Changing an antibody Fv against integrin beta-4

The target is a domain of integrin beta-4, an adhesion receptor subunit that helps anchor epithelial cells. The site spans beta strands and adjoining loops, mixing hydrophobic side chains with charged ones.

Target sequence: GSSGSSGSHDSRLTAGVPDTPTRLVFSALGPTSLRVSWQEPRCERPLQGYSVEYQLLNGGELHRLNIPNPAQTSVVVEDLLPNHSYVFRVRAQSQEGWGREREGVITIESQVSGPSSG

Starting Fv: VH: EVQLVESGGGLVQPGGSLRLSCAASGFTFSYFPIHWVRQAPGKGLEWVAEFGPLSGKAYYADSVKGRFTISADTSKNTAYLQMNSLRAEDTAVYYCARTLVAGPDGVIADVFLYWGQGTLVTVSS VL: DIQMTQSPSSLSASVGDRVTITCRASQSIRNNLAWYQQKPGKAPKLLIYSASSLQSGVPSRFSGSRSGTDFTLTISSLQPEDFATYYCQQDYSSKLTFGQGTKVEIK

All structures and all shifts in binding here are computed predictions, with no measurement behind them. Numbering is sequential along each chain. Binder residues are marked VH or VL, and unmarked residues are the target's. Each mutant is built on and compared with the reference, the best design so far, and its changes carry forward only if it becomes the new reference.

Q: Does the VH Y31T + VL S94Q mutant weaken or strengthen association with the target?

A: It is predicted to weaken it greatly. In the reference, VH Y31 in CDR-H1 rests against L57 and V105 and hydrogen-bonds to S85, while VL S94 in CDR-L3 hydrogen-bonds to D19. The mutant cannot be placed reliably, so the fate of these contacts is unknown.

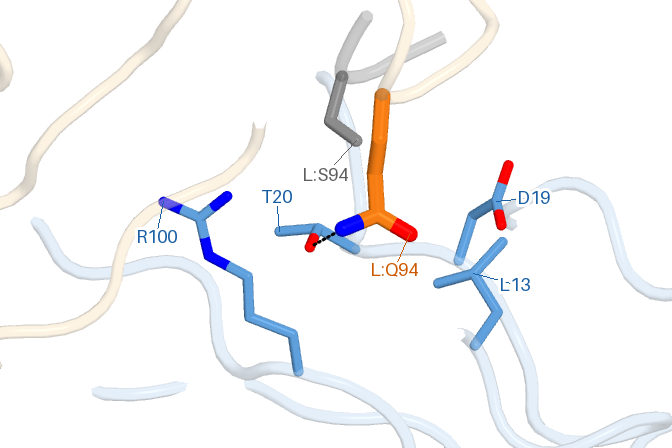
VL S94Q near target L13, D19, T20 and R100, with the old side chain gray, the new one orange and target residues blue. Dashes in these pictures mark polar contacts in a single prediction; a bond that most other predictions lack is treated as absent in the text.

Q: Does VH T28I + VH G106Y damage binding?

A: It doesn't; predicted binding improves, and this becomes the reference. VH 28 makes no lasting contact either way. In CDR-H3, VH G106 only grazes the L24 to F26 strand, whereas tyrosine packs against F26 and I106 and forms a backbone-to-backbone hydrogen bond with F26. That suggests a source for the gain, though neither change is tested alone.

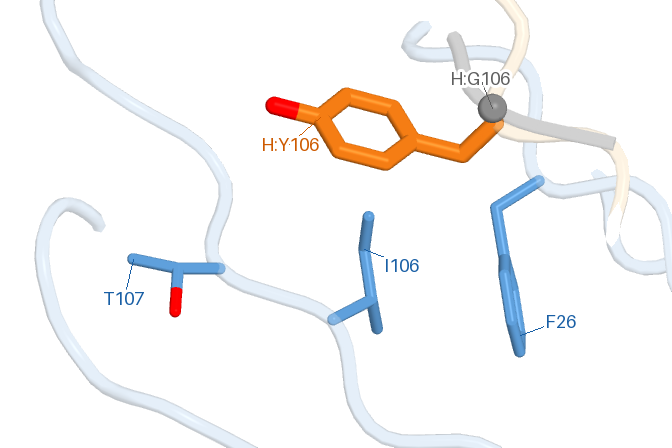
VH G106Y with target F26, I106 and T107.

Q: If we introduce VH Y106E + VL K95R, should we expect the binder to improve?

A: No, expect a decline. Glutamate loses the tyrosine's packing and backbone bond, plausibly because a carboxylate suits this hydrophobic patch poorly. VL K95 in CDR-L3 sits near the like-charged R12, and its replacement finds no steady partner.

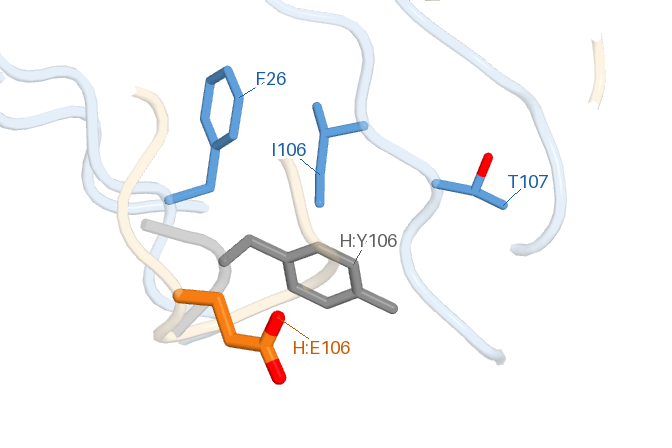
VH Y106E with target F26, I106 and T107.

Q: May I ask whether VH S55D + VH D110G is bad news for binding?

A: Yes, the prediction is very bad news. In the reference, VH D110 in CDR-H3 forms a salt bridge with R102, and VH S55 in CDR-H2 skims E101 and E103. Removing the bridging acid and adding one beside two glutamates could both hurt, but the mutant yields no trustworthy structure to check.

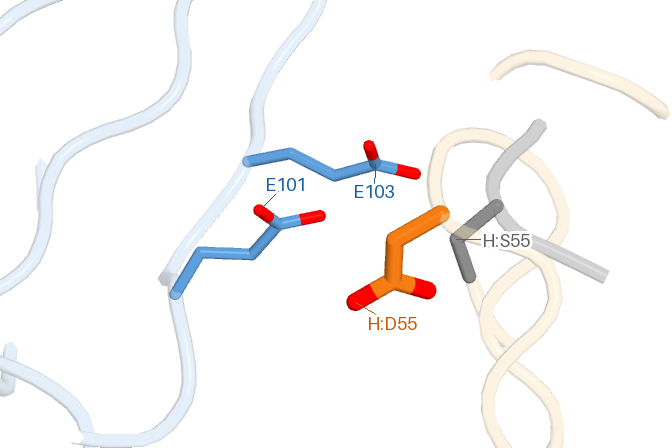
VH S55D laid onto the reference pose, beside target E101 and E103.

Q: Does VL N32D + VL K95Y weaken or strengthen the association?

A: Neither, by prediction, so the reference stands. Aspartate at VL 32 in CDR-L1 keeps the hydrogen bonds to T22 and Q39 and adds packing and a salt bridge with R23. VL Y95 removes the charge near R12 and only brushes G1 and S2. These seemingly helpful differences bring no clear gain.

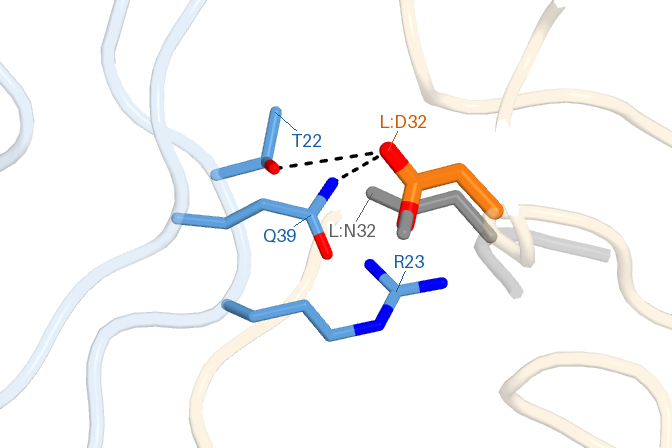
VL N32D with target T22, R23 and Q39.

Q: Does VH V107Y + VL N32L damage binding?

A: It does; predicted binding suffers badly. VH 107 lies against V25 as either residue. VL L32 contacts T22 and R23 but cannot make the asparagine's hydrogen bonds to T22 and Q39. Losing those may matter, although the tyrosine's bulk could also contribute.

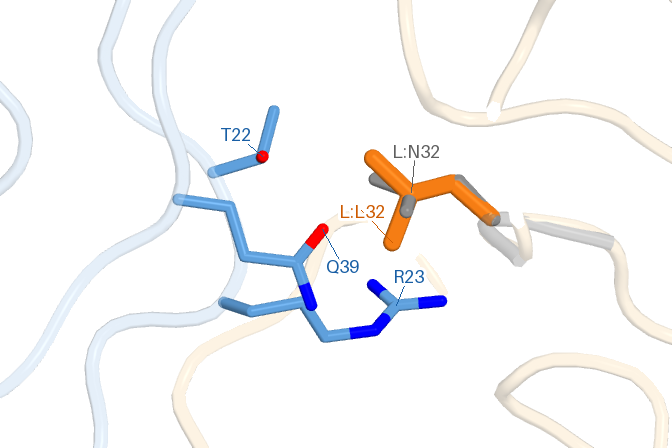
VL N32L with target T22, R23 and Q39.

Q: If we introduce VL Q27S + VL K95E, should we expect improvement?

A: No, expect no meaningful change. The shorter serine in CDR-L1 gives up a hydrogen bond to R42, while glutamate removes the like charge near R12 without pairing with it. The binder shifts, and VL N32 settles against R23. Small losses and gains may cancel.

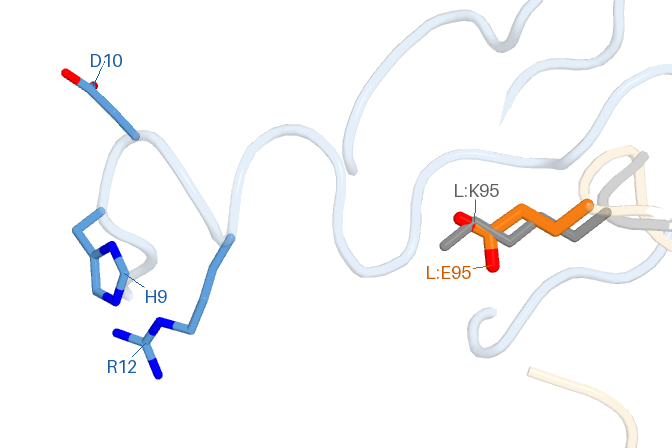
VL K95E with target H9, D10 and R12.

Q: Is VH Y106K + VH V107F bad news for binding?

A: Yes, predicted binding falls. Lysine still lies along F26 and I106 but lacks the backbone bond to F26. Phenylalanine keeps the V25 contact and reaches R23, as does VL N32, while VH Y31 loses its bond to S85. The extra packing apparently cannot offset the lost hydrogen bonds.

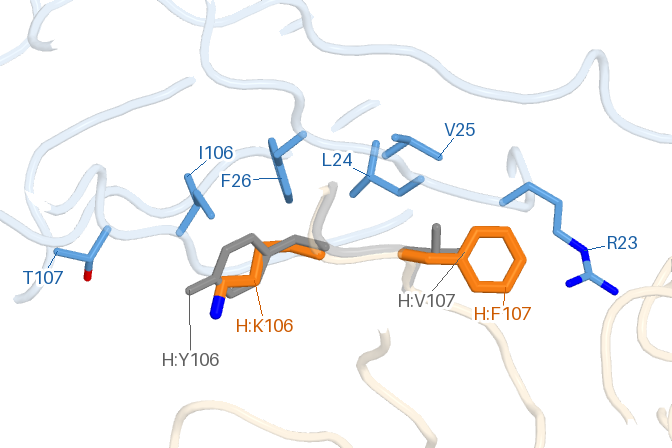
VH Y106K + VH V107F with target R23 to F26, I106 and T107.

Q: Does VH Y31G + VL S50G weaken or strengthen the association?

A: It weakens it in the model. VH G31 retains only a glancing contact with V105, and VL G50 in CDR-L2 loses the serine's hydrogen bond to R23. R23 also loses its packing with VH A109 and its salt bridge with VL D91, so the cost may be spread over both regions.

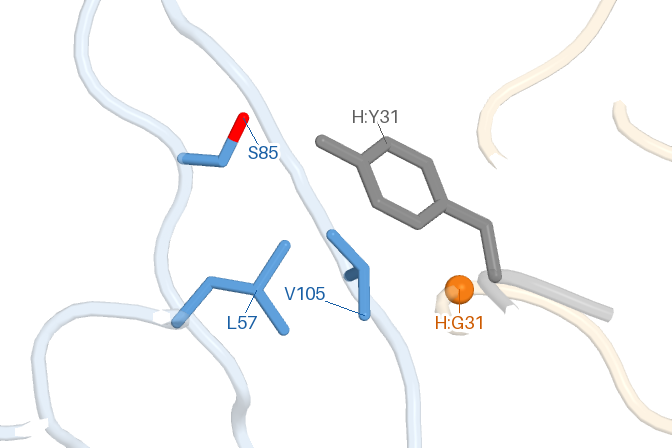
VH Y31G with target L57, S85 and V105.

Q: Does VH Y31N + VL S50T damage binding?

A: It does; computed binding suffers. Threonine preserves the hydrogen bond to R23, while asparagine touches V105 but loses L57 and S85. This hints that the tyrosine's long ring and hydroxyl are needed to span all three.

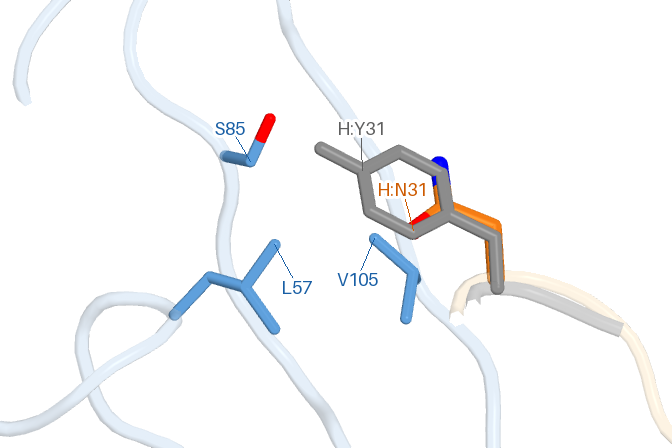
VH Y31N with target L57, S85 and V105.

Q: If we introduce VH Y31K + VH D110N, should we expect improvement?

A: No, expect a decline. Lysine likewise keeps V105 alone, asparagine reduces the R102 salt bridge to a hydrogen bond, and the binder shifts position. Either loss could be responsible.

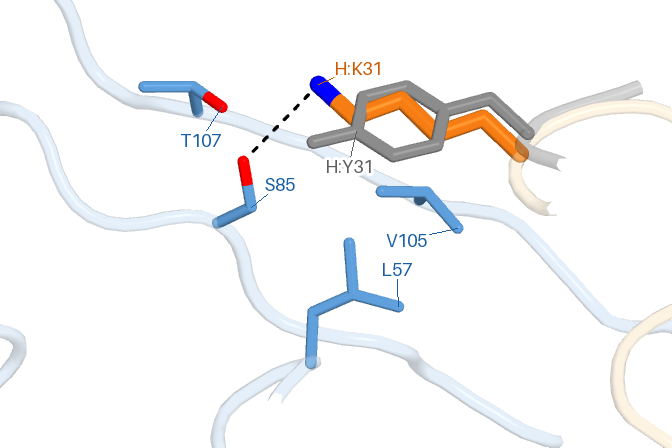
VH Y31K with target L57, S85, V105 and T107.

Q: May I ask whether VH G103P + VH A109L is bad news for binding?

A: No, the prediction is good news, and this becomes the reference. VH 103 has no stable target contact before or after, and VH 109 lies against R23 in both. Proline may stiffen CDR-H3, and leucine may cover more of the arginine's aliphatic stem. The contacts alone do not explain the gain, since VL N32 loses its bond to T22 and VL D91 its bridge to R23.

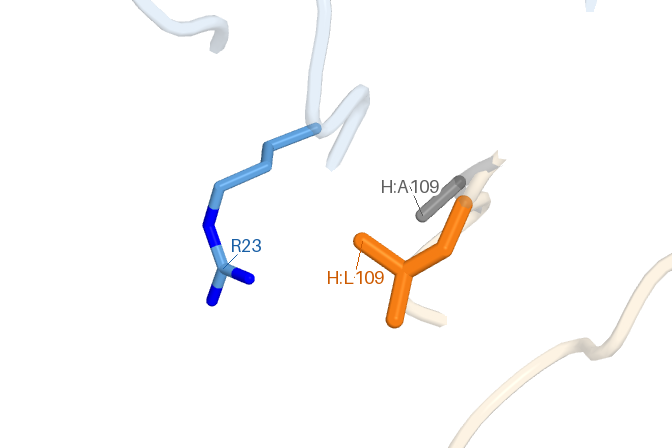
VH A109L with target R23.

Q: Does VL R30T + VL D91Y weaken or strengthen the association?

A: It is predicted to weaken it sharply. In the reference, VL R30 only grazes Q39 and E40, and VL D91 grazes T22. The mutant has no dependable placement, and such light contacts leave the drop unexplained. Perhaps tyrosine is too bulky for this part of CDR-L3.

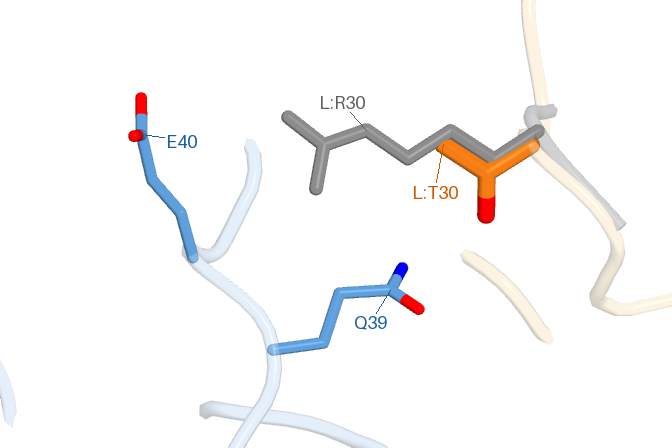
VL R30T laid onto the reference pose, beside target Q39 and E40.

Q: Does VH V107T + VL R30Y damage binding?

A: It doesn't; modelled binding improves, and this becomes the reference. Threonine, branched and sized like valine, stays against V25. VL Y30 only brushes Q39, but VL Y92 gains a hydrogen bond to the R42 backbone. The benefit may be indirect and cannot be assigned to one change.

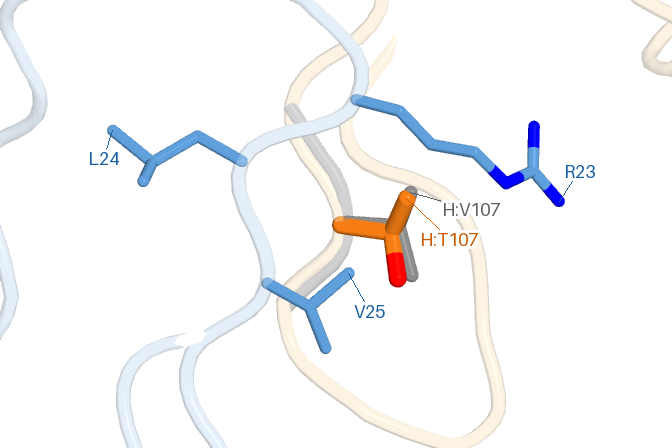
VH V107T with target R23, L24 and V25.

Q: If we introduce VH L109E + VL S50D, should we expect improvement?

A: No, expect no meaningful change, so the reference stands. Both acids form salt bridges with R23, the glutamate retaining packing there and the aspartate replacing a hydrogen bond. VH T107 and VL N32 also meet R23, while VH K57 approaches the like-charged R91. That repulsion, or the cost of stripping water from the acids, may offset the bridges.

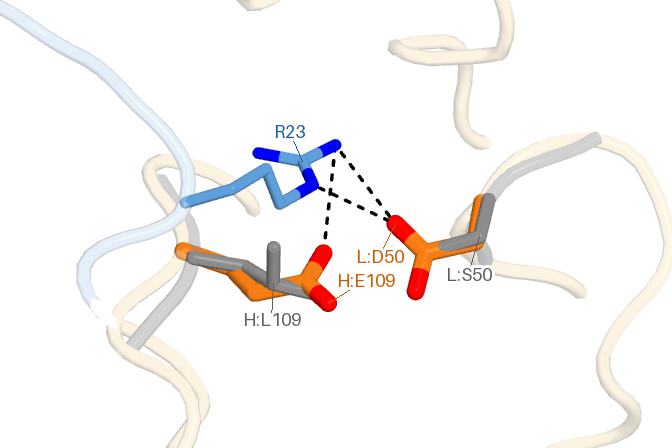
VH L109E + VL S50D with target R23.

The best design carries VH T28I + VH G103P + VH G106Y + VH V107T + VH A109L + VL R30Y. It is predicted to bind far better than the start, with a confidently modelled interface.

Final Fv: VH: EVQLVESGGGLVQPGGSLRLSCAASGFIFSYFPIHWVRQAPGKGLEWVAEFGPLSGKAYYADSVKGRFTISADTSKNTAYLQMNSLRAEDTAVYYCARTLVAPPDYTILDVFLYWGQGTLVTVSS VL: DIQMTQSPSSLSASVGDRVTITCRASQSIYNNLAWYQQKPGKAPKLLIYSASSLQSGVPSRFSGSRSGTDFTLTISSLQPEDFATYYCQQDYSSKLTFGQGTKVEIK

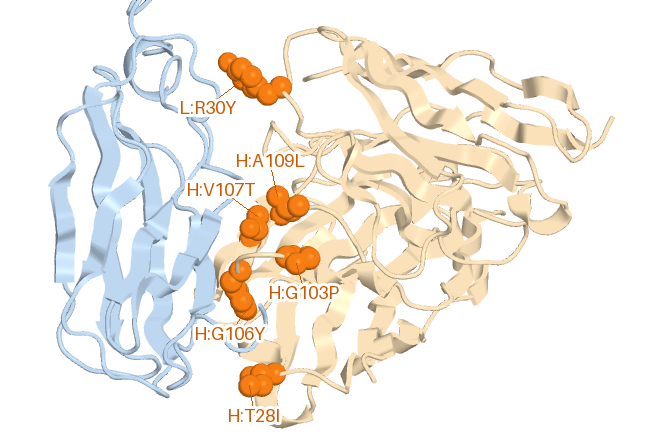
The final complex, with the target pale blue, the binder pale orange and side chains that differ from the start as orange spheres.

The predictions favor a CDR-H3 that pairs with the target's strand: aromatic VH Y106 over F26 and I106, hydrophobic VH I108 against L24 and F26, and backbone hydrogen bonds from both. A compact branched residue at VH 107 covers V25, and VH L109 lies along R23. Around this core they favor tyrosine at VH 31 to span L57, V105 and S85, an acid at VH 110 for R102, and small polar residues at VL 32, VL 50 and VL 94 for Q39, R23 and D19 respectively.

Because the changes come in pairs, these preferences remain inferences. The predictions argue against charge at VH 106, replacing VH Y31 or neutralizing VH D110, and more tentatively against leucine at VL 32 or large rings at VH 107 and VL 91. Extra salt bridges to R23 bring no clear predicted benefit.